Student: The target is galactoside O-acetyltransferase, or a portion of it: MRSYTEEILMKIPGRLGRALRYNYYKSKFKTCGKNIDIWDNVVLYGSDCIEIGNCVAFGRNSVINGGGGLKLGSYILMGPCCFIWTVNHDYNVENMWNIRKEIKKPVIIEDNVWISANVKITPGVTVGTGTVLGMGSVVTKDVPPYCVVGGNPATILKRIKR

The starting minibinder is: SDEDDLQEALEELIDEIAEAKEEHADSSDSGDLDELLDLVKFIKEGLKDFFKENGDEDIDPAKEVLEMLQKLAEEILEHIKQ

In silico complex, binder last:
């Protein structure tokens, strides 16, 4: 129960909650820029393995595991109810309950990415700059820059004209 | 002001937790009181800084935080006494 602090902080609504969460987490992240919005009910695991640039928002009710390494660039909007995971469990073992070794698969999200609502990003994925992850997407593979993806599994729906 | 009342209540809560920490210093659960004390101090200073910059427009959420902290303190103290 060493997470009393996080349990209380996640429940605080409004601008006050976002200010308190930023002040708390900015020293817990591996690196942290400015203008980071952590909305209410955001669950953050492995914060000491998360690197964050500037102007990043974590949408309400999202669950983020940075324990396998998570690098977030700058100018990232994340909608509500998103899920980012950075570890797998080794399932090629005799007994998964007794042998619970995590396999680290870092996630990289580059600058200027819009992660819409209810997006899931699986371990080991890199999302290229300027890309949109459409609502409800399950992103299981690297996404090139400047595209819109959607679906489960996510596929490229269109290229963003530059 | 409502902010002054909140600060006073948080200071009283800090004093209560500190007293309980001394009383239960040998308990295996004394780490919970340490974390709780650190949390209440963090919230107290954070609210002070926030209202200084923004006025007291978010006073209702701050009152809710005080109530959450008071309830948490009661729960921890009940467990330690059991």

Where do they meet?

Tutor: Binder helices 2 and 3 cover a largely hydrophobic site running from target Tyr4 to Tyr24, made of helices and a loop containing Ile12, Pro13 and Gly14. Every structure and outcome here is a computational prediction, not a measurement. Each variant is built on the best design so far, the reference, and compared with it.

Student: Take E3Q, L47V and D58E. Binder Glu3 has no steady contact, Leu47 rests on target Leu16, and loop residue Asp58 grazes target Arg15 and Leu16. How does this compare?

Tutor: It probably outperforms the start, and becomes the reference. Gln3 stays clear of the target and Val47 keeps the Leu16 contact. Glu58 lies against target Gly14, Arg15 and Leu16, hydrogen-bonding to the backbone of the last two. Its extra reach plausibly helps, though no substitution is isolated.

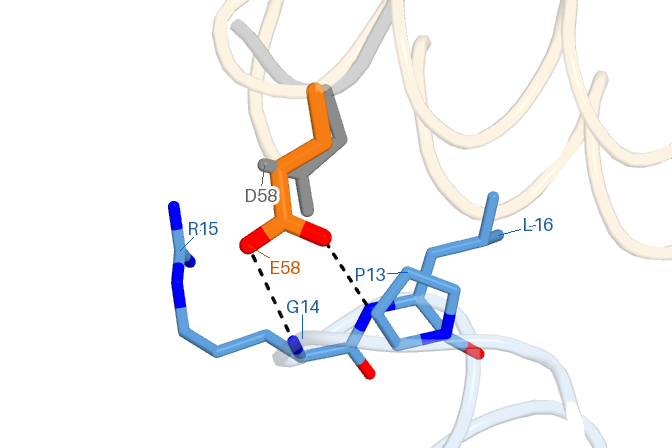
D58E near target Pro13, Gly14, Arg15 and Leu16, with the old side chain gray, the new one orange and target residues blue. In every panel, a dashed line is a polar contact in that particular model; the text counts only contacts that most of the models share.

Student: Consider D32R, F42L and E58A. Asp32 hydrogen-bonds to target Tyr4, Phe42 covers target Leu20, Asn23 and Tyr24, and Glu58 makes those backbone bonds. Up, down or flat?

Tutor: Predicted binding is far down. Arg32 still bonds to Tyr4, but Leu42 reaches only Tyr24, and Ala58 loses the backbone bonds. Shortening two well-connected side chains may loosen the fit.

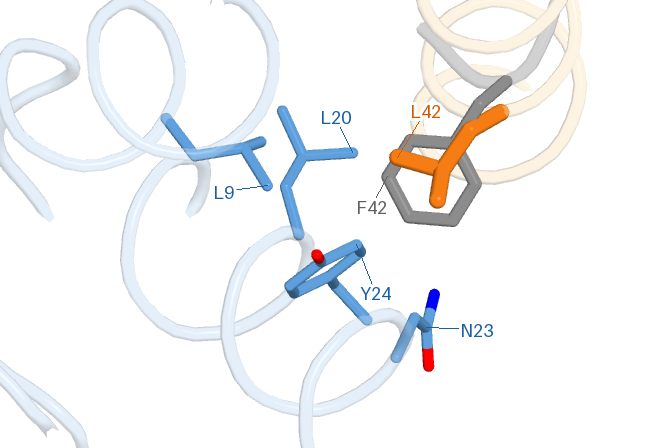
F42L near target Leu9, Leu20, Asn23 and Tyr24.

Student: Binder Glu16, in helix 1, has no steady target contact. Does E16K improve binding?

Tutor: No, predicted binding stays roughly where it is, and the reference stands. Lys16 makes no contact either, so the reversed charge is probably too remote to matter.

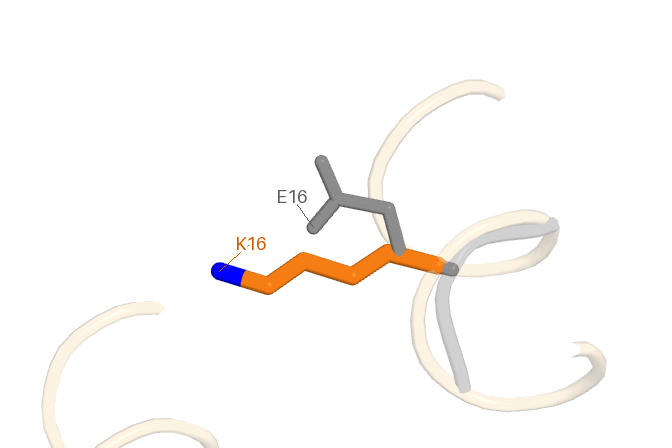
E16K, with no target residue close enough to draw.

Student: Do L39W, F42E, F50H and P61R sacrifice strength? Leu39 meets target Thr5 and Ile8, Phe42 its patch around Tyr24, Phe50 its Arg15, Leu16 and Ala19, and Pro61 its Pro13.

Tutor: Yes, predicted strength falls sharply, and no reliable binding arrangement emerges. Adding bulk, charge and polarity at hydrophobic contacts could each contribute.

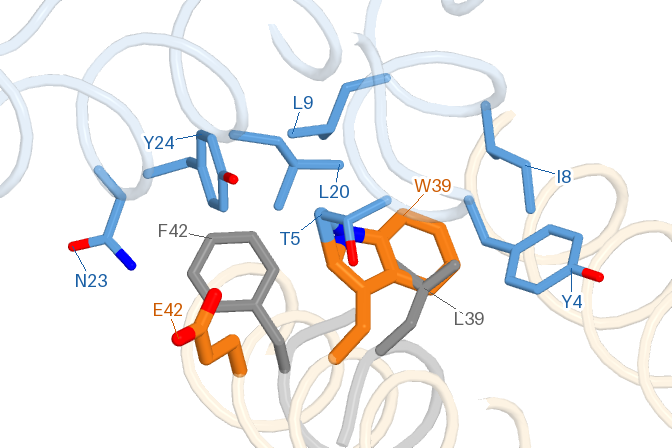
L39W and F42E near target Tyr4, Thr5, Ile8, Leu9, Leu20, Asn23 and Tyr24.

Student: Val65, in helix 3, sits against target Ile12. Does V65A hold the target more firmly?

Tutor: Yes, more firmly in the prediction, so it carries forward. Ala65 still touches Ile12. Phe42 gains target Leu9, Glu64 gains target Pro13 and Met68 gains Ile12, while Leu69 loses target Ile8. The smaller side chain may let the helices settle closer.

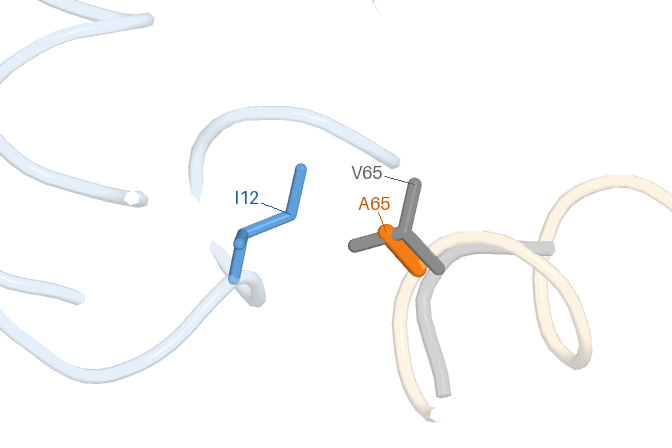
V65A beside target Ile12.

Student: Evaluate F50I, P61T and L72V. Phe50 covers target Arg15, Leu16 and Ala19, Pro61 meets target Pro13 and Leu16, and Leu72 target Tyr4 and Ile8.

Tutor: This probably underperforms the reference by a wide margin. Thr61 and Val72 keep those partners, but Ile50 misses Ala19, and Asn54 loses its hydrogen bond to Arg15. Smaller, beta-branched residues at 50 and 72 may fill the interface less well.

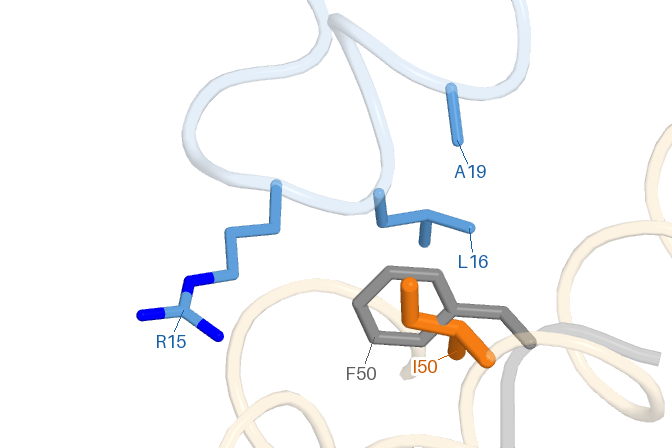
F50I near target Arg15, Leu16 and Ala19.

Student: Which way does binding go with E35L, F42H and L72A? Glu35 hydrogen-bonds to target Ser3, Thr5 and the backbone of Tyr4 and Thr5. Phe42 spans target Leu9, Leu20, Asn23 and Tyr24, and Leu72 meets target Tyr4 and Ile8.

Tutor: Steeply down, by prediction. Leu35 cannot make those bonds, His42 bonds to the Leu20 backbone but loses Leu9, and Ala72 loses Ile8. Glutamate suits the exposed backbone NH groups at a helix start, so its removal is one likely cost.

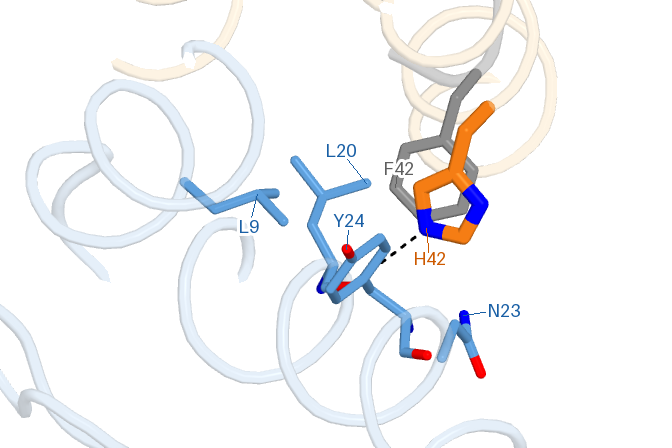
F42H near target Leu9, Leu20, Asn23 and Tyr24.

Student: Do E57A, P61V, E64Q and H79K make it stick better? Glu57 forms a salt bridge with target Arg15, Pro61 touches target Pro13 and Leu16, Glu64 touches Pro13, and His79 has no steady partner.

Tutor: Yes, predicted binding improves, making this the reference. Ala57 gives up the salt bridge, Val61 keeps both partners, Gln64 only brushes Pro13, and Lys79 brushes target Tyr4. The contacts don't explain the gain, but that salt bridge appears dispensable.

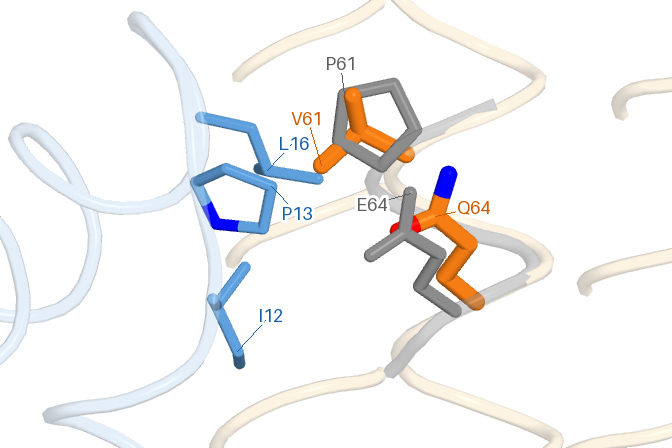
P61V and E64Q near target Ile12, Pro13 and Leu16.

Student: Is strength sacrificed by E35K, F50K, L69H and K79E? Glu35 bonds around target Thr5, Phe50 covers target Arg15 and Leu16, and Leu69 and Lys79 skim target Ile8 and Tyr4, respectively.

Tutor: Yes, the predicted loss is large, with no dependable placement on the target. Lys35 cannot accept glutamate's hydrogen bonds, and Lys50 might repel Arg15.

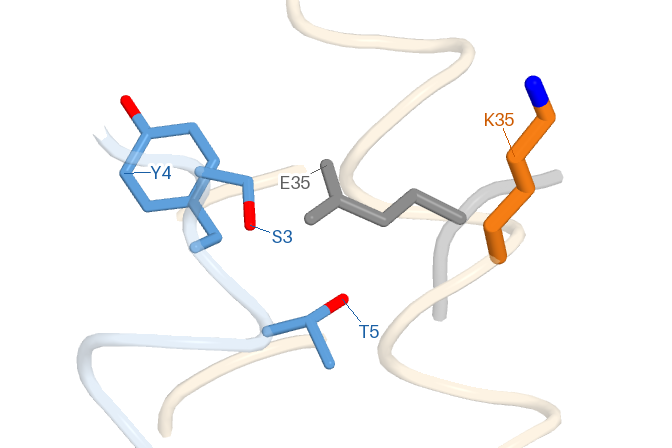
E35K near target Ser3, Tyr4 and Thr5.

Student: With D32A, E35D, F50M and E58S, is the grip firmer? Asp32 and Glu35 bond around target Tyr4, while Phe50 and Glu58 meet target Arg15 and Leu16.

Tutor: No, it is predicted to be much weaker, and the complex is too uncertain to read contacts from. Removing or shortening acidic side chains in two separate regions probably costs hydrogen bonds.

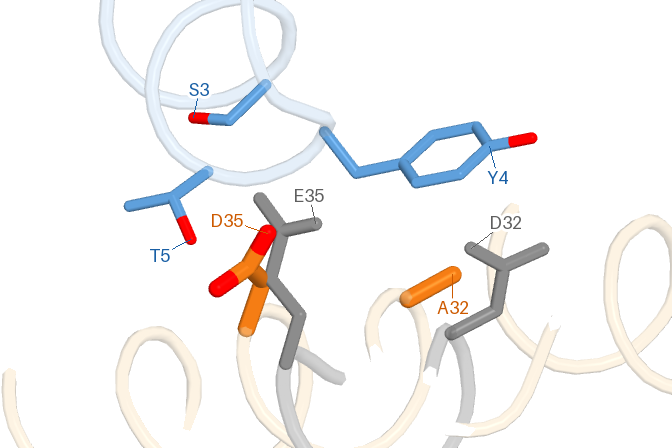
E35D and D32A near target Ser3, Tyr4 and Thr5.

Student: Assess F42Y, N54S, E58D and M68H. Phe42 fills its patch, Asn54 bonds to target Arg15, Glu58 holds the backbone there, and Met68 leans on target Lys11.

Tutor: It probably underperforms the reference. Tyr42 adds backbone bonds to target Leu20 and Tyr24 but loses Asn23. Ser54 and Asp58 keep their hydrogen bonds, yet Asp58 loses packing on target Gly14 and Arg15, and His68 leaves Lys11. Lost packing may outweigh the added bonds.

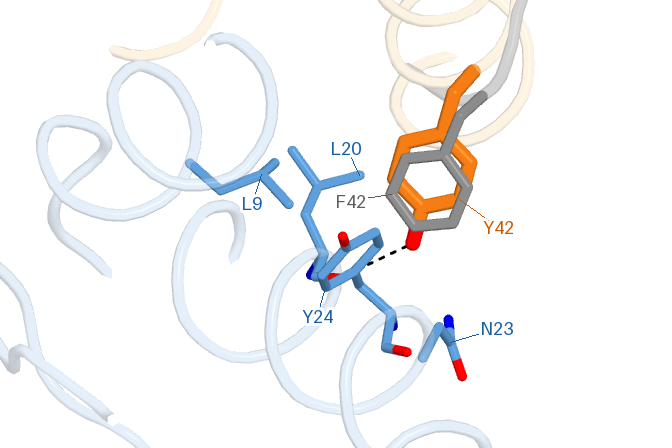
F42Y near target Leu9, Leu20, Asn23 and Tyr24.

Student: Binder Ala25 lies in a loop without steady target contact. After A25P, up, down or flat?

Tutor: Flat, as modelled, so the reference stays. Pro25 makes no contact, and the loop seems to tolerate it. Glu58 gains a salt bridge to target Arg15 without clear benefit.

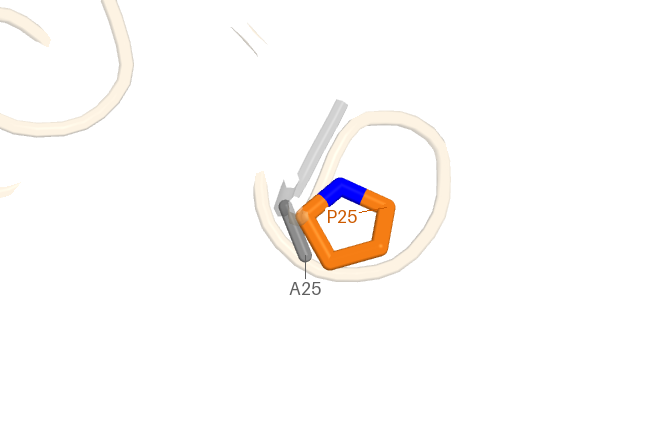
A25P, with no target residue close enough to draw.

Student: Do E35D, N54H, E58V and L72S help? Glu35 bonds around target Thr5, Asn54 and Glu58 around target Arg15, and Leu72 rests on target Tyr4 and Ile8.

Tutor: No, predicted binding is much worse, with no convincing complex. Asp35 may be too short, Val58 has no side-chain hydrogen bonding, and Ser72 offers little hydrophobic surface.

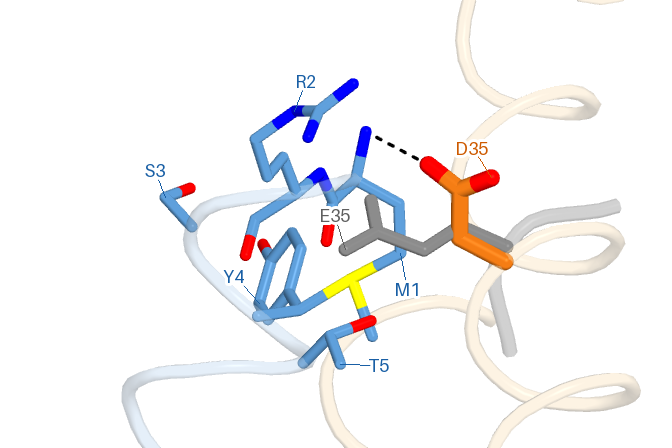
E35D near target Met1, Arg2, Ser3, Tyr4 and Thr5.

Student: Do E35H, L39I, Q64W and I76L cost strength? Glu35 has its hydrogen bonds, Leu39 meets target Thr5 and Ile8, Gln64 grazes target Pro13, and Ile76 touches target Tyr4.

Tutor: Yes, a great deal, according to the prediction. Ile39 adds target Leu9, and Trp64 covers target Lys11, Ile12 and Pro13. But His35 merely skims Tyr4, which Leu76, Asp32 and Leu72 all release. The new packing apparently cannot compensate.

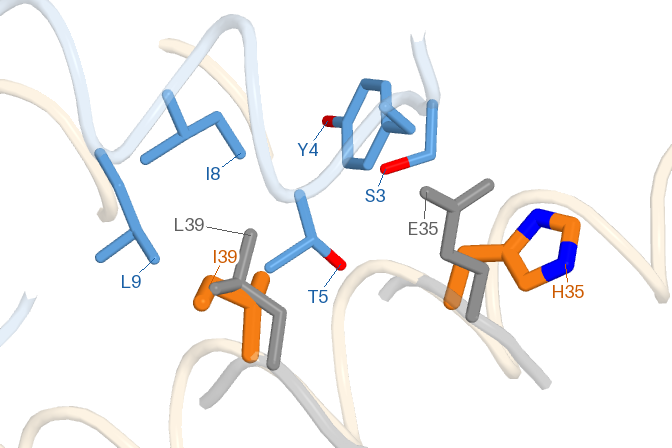
L39I and E35H near target Ser3, Tyr4, Thr5, Ile8 and Leu9.

Student: Gly46, in helix 2, hardly reaches target Leu20. Does G46Q bind more firmly?

Tutor: No, about as firmly in the model, so it is not kept. Gln46 lies against Leu20 and target Asn23, hydrogen-bonding to the latter. Displacing water from these polar groups may offset the gain.

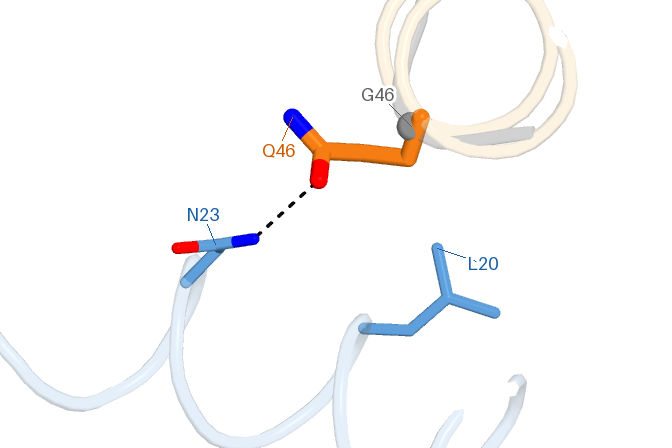
G46Q near target Leu20 and Asn23.

Student: Which design is best overall?

Tutor: The one carrying E3Q, L47V, E57A, D58E, P61V, E64Q, V65A and H79K. Its interface is confidently modelled, and it is predicted to bind far better than the start: SDQDDLQEALEELIDEIAEAKEEHADSSDSGDLDELLDLVKFIKEGVKDFFKENGDAEIDVAKQALEMLQKLAEEILEKIKQ

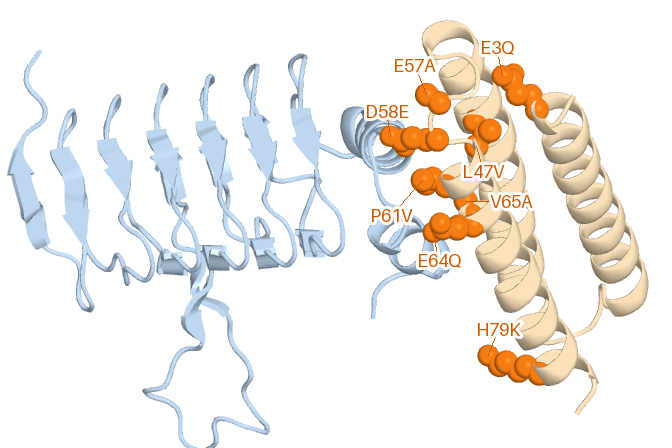
The final complex, with the target pale blue, the binder pale orange and side chains that differ from the start as orange spheres.

Student: What does this target want from a binder?

Tutor: The predictions favor two polar anchors with hydrophobic packing between them. Asp32 and Glu35 hold the target around Tyr4, while Asn54 and Glu58 hold it around Arg15. They favor aromatic Phe42 and Phe50, aliphatic Leu39, Ile43, Val47, Val61, Leu72 and Ile76, flexible Met68, and a small alanine at 65 against target Ile12.

They disfavor replacing either anchoring glutamate, shrinking Leu72, or putting charge into the hydrophobic face, although that evidence comes from combined substitutions. Extra contacts alone do not ensure better predicted binding.